# Side-chain chemistry at a nanobody interface with an AraC/XylS-type domain

A largely helical surface that mixes nonpolar and charged side chains poses a chemical problem: a binder must cover the former without stripping the latter of water and leaving them unpaired. Here the surface belonged to an HTH araC/xylS-type domain-containing protein from Microbacterium sp. Root61, and the binder was a 116-residue nanobody. All structures and binding outcomes were computed rather than measured.

Target sequence: MSDGRSAASHAEASIQPPDALVRAMAIAVIRTRHRDPSFSVEVLAHELHVSVRHLHRCFAGHESVGRLIARSRALAAEMLLIHDPAASNGEIALRAGFSSPATMRAHLQRHTGNTPRELRQALTATGRDAGSAPASSAA

Starting nanobody: QVQLQESGGGLVQAGGSLRLSCVASGRISDDHLFVWFRQAPGKERKFVAAINPLFTAYAESVKGRFTISRDNAKNTVHLQMNSLKPEDTAVYYCHSRRFFTGGHYWGKGTQVTVSS

The two are predicted to dock like this:
């Protein structure tokens, strides 16, 4: 068996896409798919024809893939709350791709620093910050 | 501390266009929420358009006529207003809302007047 002579000289030819291309493709897929509650890092890796481990490695030194999906959902929920403030938290969560309103609230706080209530209050724009902002009532 | 300054308002004929700008004194980052509101005389301030890092939203009354955009390199948010109607007459306010900036920030407003 002559297994030591040709494999070493040809095995280093890279057929893997560059990490930056994988990241760009992943970001493009997340942008269109994040509102699907069944979309996940595993589904993304499958669609990109890479392992989950390889996908995570491509994002090393960047925002993680899981965090990017959750942040995309949180930012979608932010816009939905602004656009349709009368819709329930459950309805908004589903439309943004979250499994529950509790999960949506957690990710809104983590990624935007706001609760659903705070975002809805901003939309009513009662003029509280424009003419009256009683900090004493918050104590 | 972020300060916001609107410009680009004025008097325009119905059917005309205006482009509002909102310049932030601090750096606009990818995680900022910006909102345009408008207030007609004697009325409550109403939502017009919003932009965050990934998405936009519009009030139904302006959808298809107004476009919000941002240029982070210039610390600027824009509101392109086309097919203007007399009912668009209002003071337009730029608003920034972000947890990390320590609260809500408002510009001074810019007057838009649409004559028939």
């Amino acid at each position: 068996m002559s297994d030591g002579r040709s494999a070493a000289s040809h095995a280093e030819a890279s057929i893997q896409p560059p990490d930056a291309l994988v990241r760009a493709m992943a970001i493009a897929v997340i942008r269109t798919r994040h509102r699907d509650p069944s979309f996940s890092v595993e589904v993304l890796a499958h669609e990109l024809h890479v392992s989950v481990r390889h996908l995570h490695r491509c994002f090393a030194g960047h925002e993680s893939v899981g965090r990017l999906i959750a942040r995309s959902r949180a930012l979608a929920a932010e816009m939905l709350l602004i656009h349709d403030p009368a819709a329930s938290n459950g309805e908004i969560a589903l439309r943004a791709g979250f499994s529950s309103p509790a999960t949506m609230r957690a990710h809104l706080q983590r990624h935007t620093g706001n609760t659903p209530r705070e975002l809805r209050q901003a939309l009513t724009a009662t003029g509280r910050d424009a003419g009256s902002a009683p900090a004493s009532s918050a104590a | 501390q972020v300060q916001l300054q609107e410009s680009g308002g004025g008097l325009v004929q119905a059917g005309g266009s205006l482009r509002l700008s909102c310049v932030a004194s601090g750096r606009i980052s990818d995680d900022h929420l910006f909102v345009w509101f408008r207030q007609a005389p004697g009325k409550e301030r109403k939502f017009v358009a919003a932009i965050n890092p990934l998405f936009t939203a519009y009030a139904e009354s302006v959808k298809g006529r107004f476009t919000i955009s941002r240029d982070n390199a210039k610390n600027t948010v824009h509101l392109q207003m086309n097919s203007l109607k007399p009912e668009d007459t209002a003071v337009y306010y730029c608003h920034s809302r972000r947890f990390f900036t320590g609260g809500h920030y408002w510009g001074k407003g810019t007057q838009v007047t649409v004559s028939s």

Residues were numbered sequentially along each chain, not by an antibody convention. A script chose the substitutions and made each mutant from the best design so far, termed the template.

## CDR1 and the margins of the other loops

The first mutant carried p.Ile28Phe, at a CDR1 position with no lasting target contact. The substitution tended to leave predicted binding alone. The phenylalanine also found no partner, which probably explained the tolerance, although binder Trp106 now rested against target Thr126. The template was retained.

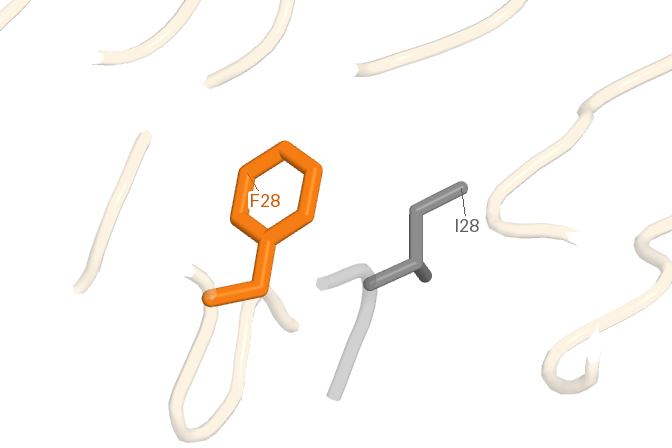
The p.Ile28Phe site, overlaid on the new pose, with the old side chain gray and the new one orange; target residues, blue in close-ups, are too distant to appear. Dashes in these pictures mark polar contacts in a single prediction; the discussion ignores those that don't recur across predictions.

In CDR2, p.Thr56Leu replaced a threonine that only grazed target Met79. This form was predicted to grip the target far less tightly. It could not be placed reliably, and so faint an original contact did not explain the loss. Threonine's small size or hydroxyl may have supported the loop's shape.

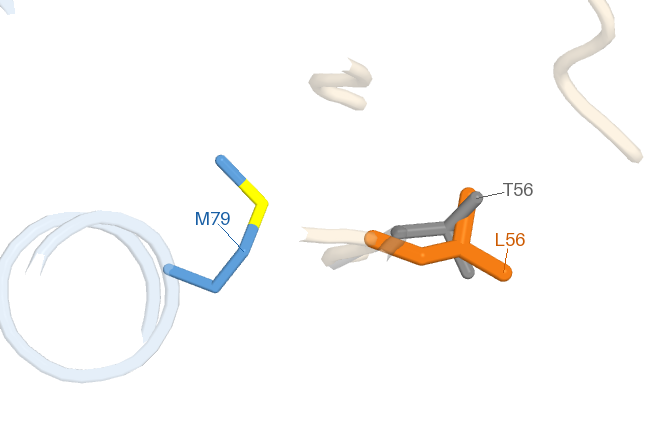
The p.Thr56Leu mutant laid onto the template's pose, beside target Met79.

The substitution p.Leu33Ile changed a CDR1 leucine that lay against target Glu78 and Ile82. Where it was made, modelled affinity slipped, and no dependable binding arrangement emerged. Since the two isomers are similarly nonpolar, shape was the likely cause: isoleucine branches closer to the backbone.

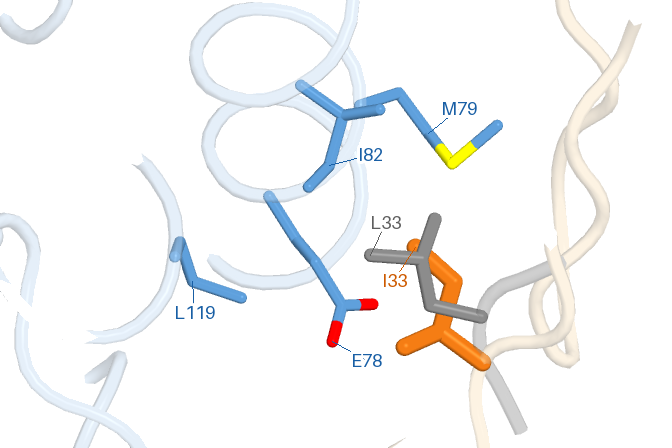
The p.Leu33Ile site with target Glu78, Met79, Ile82 and Leu119.

The binder was next altered by p.Arg98Ile, at a CDR3 arginine that brushed target Thr112. Its computed grip stayed about as it was, and the template stood. Isoleucine made no persistent contact, and the arginine's charge had apparently contributed little.

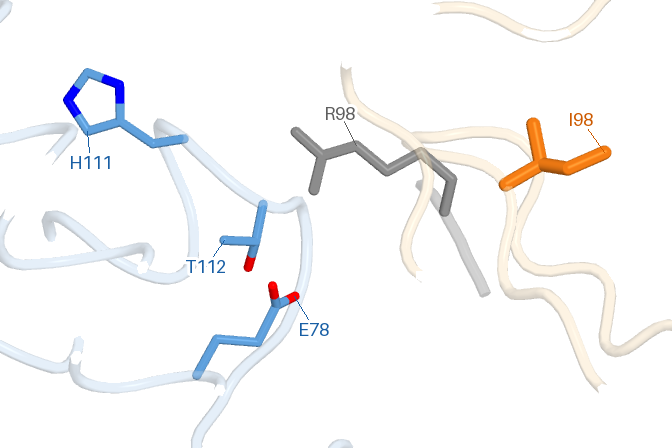
The p.Arg98Ile site with target Glu78, His111 and Thr112.

## The loops around target Met79 and Thr112

The mutant p.Leu33Gln/p.Asn52Ser/p.Arg98Gly revisited those two positions and added one in CDR2. There, binder Asn52 had hydrogen-bonded to target Glu78 and the backbone of Leu75 while nestling against Leu75 and Met79. Predicted affinity following these substitutions turned out far lower, with no credible placement on the target. The shorter serine may have failed to reach asparagine's partners, but its effect was not isolated.

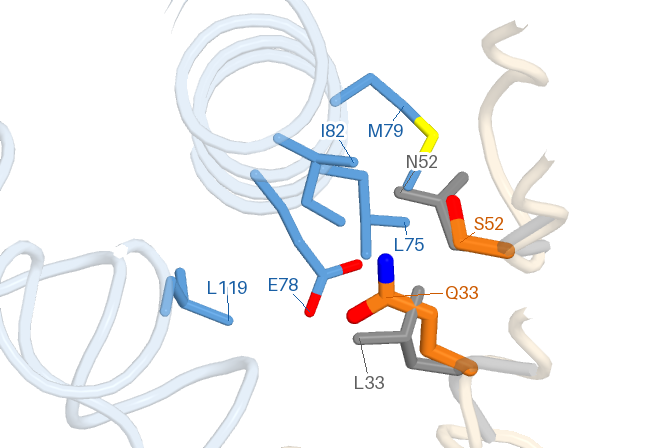
The p.Leu33Gln/p.Asn52Ser sites laid onto the template's pose, with target Leu75, Glu78, Met79, Ile82 and Leu119.

In p.Asn52Ser/p.Phe99Glu, the same asparagine was replaced along with a CDR3 phenylalanine that covered target Thr112 and Gly113. By the model's reckoning, this was a much weaker binder than the template. Its bound position was uncertain. Lost hydrogen bonds, a charge in place of an aromatic ring, or both could have been responsible.

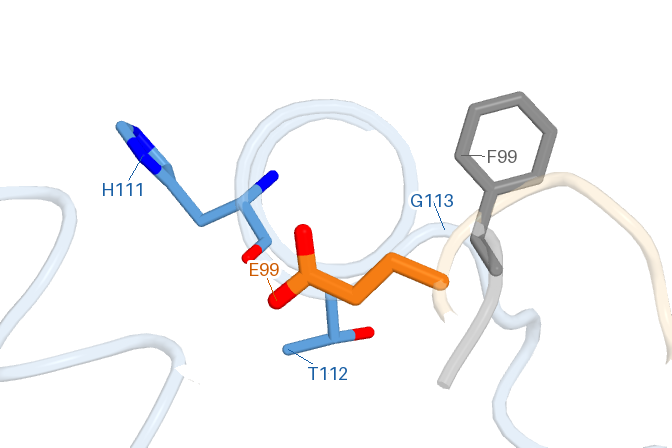
The p.Phe99Glu site laid onto the template's pose, with target His111, Thr112 and Gly113.

The next case was p.Thr56Ile/p.Arg98Asp/p.Gly103Glu. The threonine and arginine had skimmed target Met79 and Thr112, respectively, while the glycine had no regular partner. The combination greatly worsened predicted binding and yielded no trustworthy complex. A larger nonpolar residue at binder position 56 was again a suspect, though the added carboxylates might also have been repelled by target Glu78.

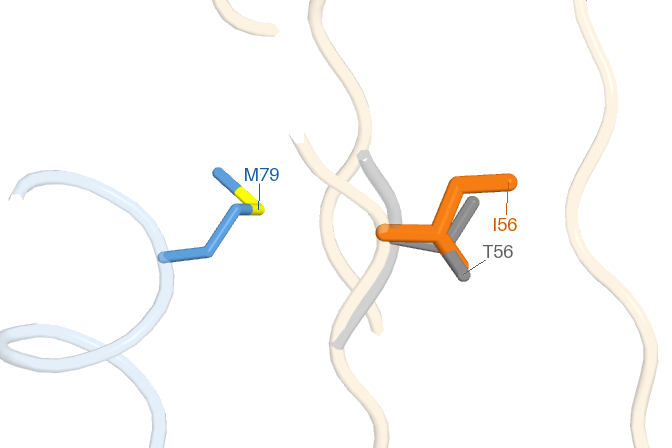
The p.Thr56Ile site laid onto the template's pose, beside target Met79.

## The periphery and the edge at target His83

The pair p.Phe34Ser/p.Gly103Arg changed CDR1 and CDR3 residues that lacked stable target contacts. This form was predicted to grip more tightly and became the template. Neither new residue engaged the target consistently, but the binder shifted: its Arg97 gained packing against target Asn114, and its Leu54 lost a backbone hydrogen bond to target Arg31. These contacts did not clearly explain the gain, which may have arisen through loop conformation.

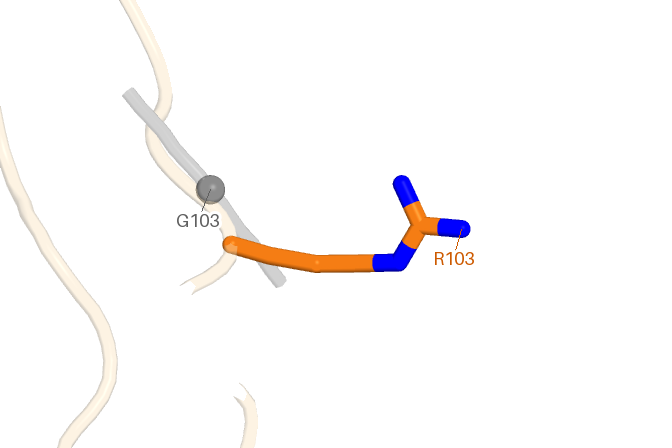
The p.Gly103Arg site, with no target residue near enough to draw.

The substitution p.Ala57Ser added a hydroxyl to a CDR2 alanine that sat against target Met79. Where it was made, computed affinity climbed sharply, and the mutant became the template. The serine only lightly touched target Met79 and His83, but the binder moved again. Binder Val35 met target Ile82, binder Phe47 met target His83, and binder Leu54 regained its bond to target Arg31, while binder Arg97 left target Asn114. The benefit probably came from this reseating more than from the serine's own contacts.

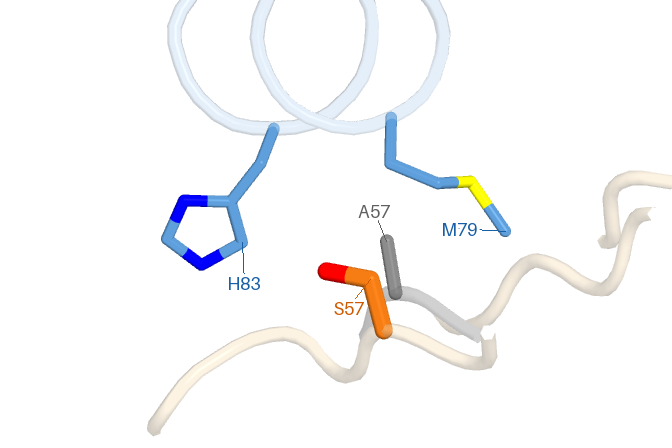
The p.Ala57Ser site with target Met79 and His83.

## The helical face around target Leu75 and its surroundings

The binder was then altered by p.Phe55Val/p.Gly102Arg. Its Phe55 had spanned target His34, Leu75, Ala76 and Met79, and its Gly102 backbone had hydrogen-bonded to target Asn114. The modelled grip was greatly loosened. Valine reached only target Met79, and arginine merely grazed target Glu118. In the shifted complex, binder Phe100 engaged target Thr112, but binder Arg97 lost the salt bridge to target Glu78 that it made in the template. Losing the broad ring plausibly mattered, although replacing the glycine could have hurt as well.

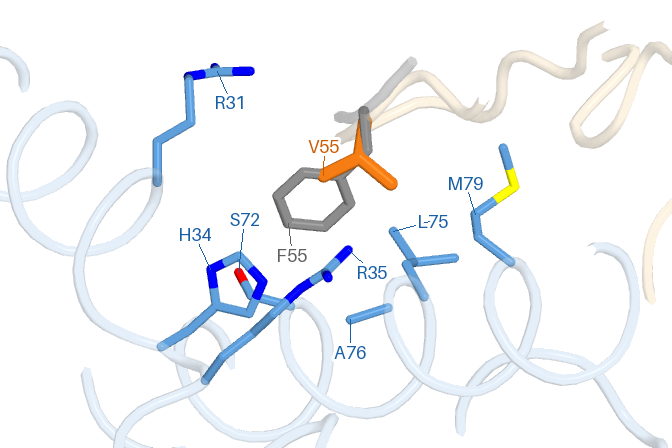
The p.Phe55Val site with target residues including His34, Leu75, Ala76 and Met79.

The mutant p.Ala50Phe/p.Arg97Ser replaced an alanine lying against target Met79 and Ile82, and the arginine that paired with target Glu78 and hydrogen-bonded to the target's Thr112 backbone. Predicted affinity turned out far lower. The phenylalanine touched target Glu78, Met79 and Ile82, but the serine scarcely reached target Asn114. The binder shifted, its Asn52 leaving target Met79 and its Gly102 losing the bond to target Asn114. Crowding by the ring and loss of the salt bridge were both plausible causes.

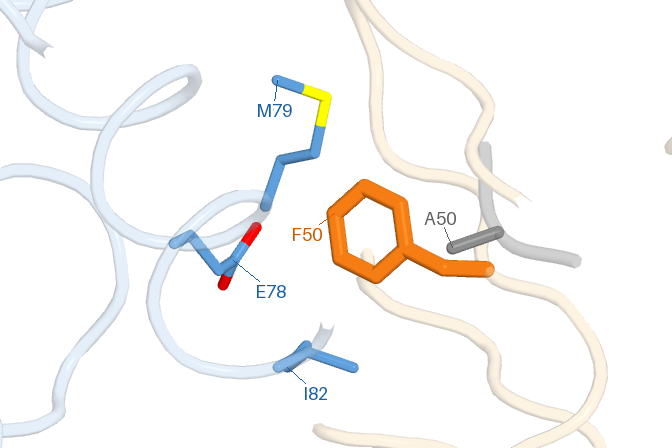
The p.Ala50Phe site with target Glu78, Met79 and Ile82.

In p.Ser29Asp/p.His32Gly/p.Pro53Glu, two CDR1 residues without lasting contacts changed alongside a proline that rested on target Leu75. By the model's reckoning, this was a stronger binder, and it became the template. Binder Glu53 kept the Leu75 contact and formed a salt bridge with target Arg71, while the new CDR1 residues stayed unengaged. Binder Ser57 gained a hydrogen bond to target His83 and binder Arg45 met target Thr126, although CDR3 gave up some contact with target His111 and Thr112. The new ion pair was an attractive explanation, but no mutant tested it alone.

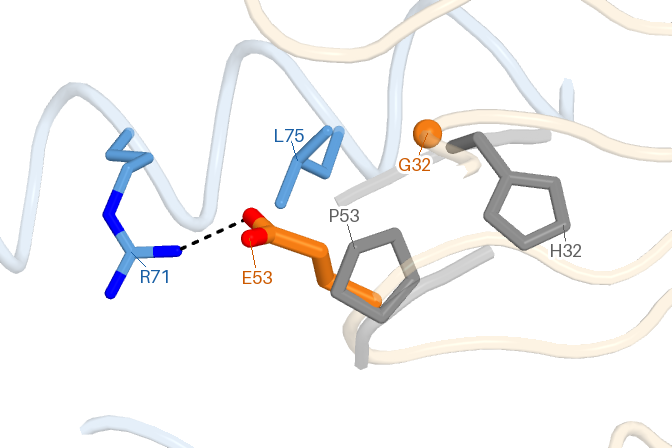
The p.His32Gly/p.Pro53Glu sites with target Arg71 and Leu75.

## The CDR3 flank and the centre of CDR2

The substitution p.Tyr105Phe removed a hydroxyl from a CDR3 residue with no consistent target partner. It tended to leave predicted binding alone and was not carried forward. The phenylalanine was equally unengaged, suggesting that the hydroxyl was dispensable.

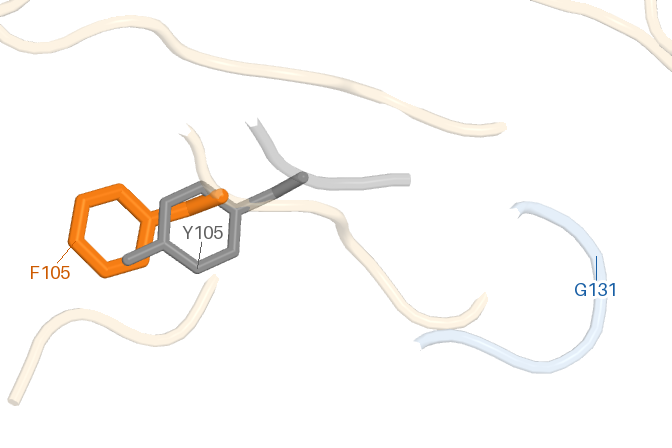
The p.Tyr105Phe site with target Gly131.

The mutant p.Asn52Lys/p.Tyr58Leu/p.Thr101Leu replaced the asparagine bonded to target Leu75 and Glu78, a tyrosine whose backbone bonded to target His83, and a threonine without stable contacts. This form was expected to grip far less tightly and could not be positioned with confidence. Lysine, like serine, may have been unable to reproduce asparagine's hydrogen-bond geometry, though the accompanying substitutions again prevented attribution.

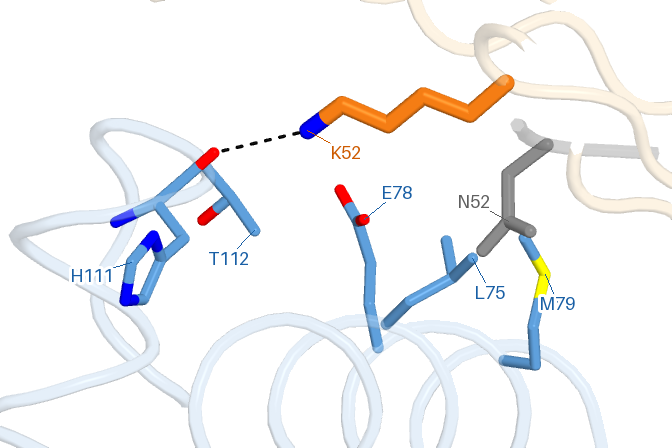
The p.Asn52Lys site with target Leu75, Glu78, Met79, His111 and Thr112.

The substitution p.Phe55Tyr added a hydroxyl to the ring covering target His34, Leu75, Ala76 and Met79. Where it was made, computed affinity was roughly preserved, and the template was kept. Tyrosine retained that packing and hydrogen-bonded to target His34, while binder Tyr58 lost its backbone bond to target His83. The gain and loss may have cancelled.

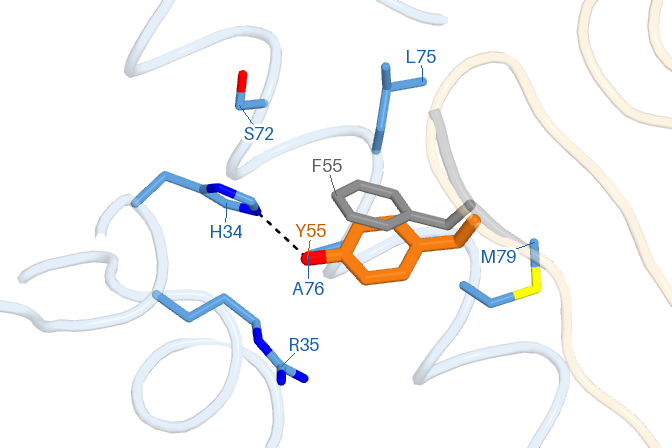
The p.Phe55Tyr site with target residues including His34, Leu75, Ala76 and Met79.

## The interface as a whole

The best design carried p.Ser29Asp/p.His32Gly/p.Phe34Ser/p.Pro53Glu/p.Ala57Ser/p.Gly103Arg. It was predicted to bind far better than the starting nanobody, through a confidently modelled interface.

Final nanobody: QVQLQESGGGLVQAGGSLRLSCVASGRIDDDGLSVWFRQAPGKERKFVAAINELFTSYAESVKGRFTISRDNAKNTVHLQMNSLKPEDTAVYYCHSRRFFTGRHYWGKGTQVTVSS

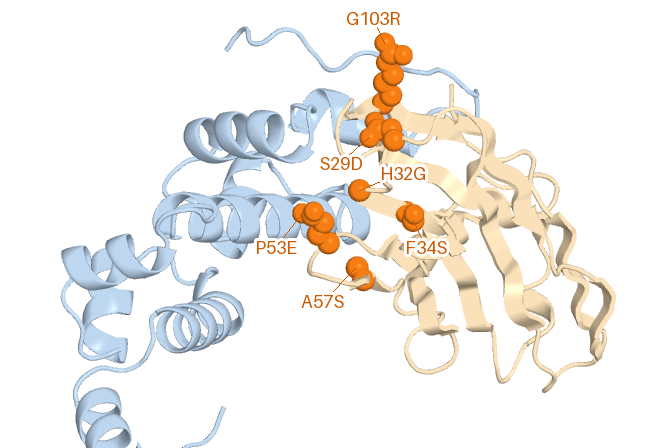
The final complex, with the target pale blue, the binder pale orange and side chains that differ from the start as orange spheres.

The predictions favored close nonpolar cover over target Leu75, Met79 and Ile82, supplied by leucine at binder position 33, a small residue at 50 and an aromatic ring, phenylalanine or tyrosine, at 55. The preferred design also paired the nearby polar groups: binder Asn52 and Arg97 with target Glu78, binder Glu53 with target Arg71, and binder Ser57 with target His83. Of the retained substitutions, only that serine was shown to help predicted binding on its own.

The predictions disfavored isoleucine at binder position 33 and a larger nonpolar residue at 56. With less certainty, because the changes came in combination, they also argued against enlarging the binder's Ala50, shrinking its Phe55, or replacing its Asn52, Arg97, Phe99 or Gly102.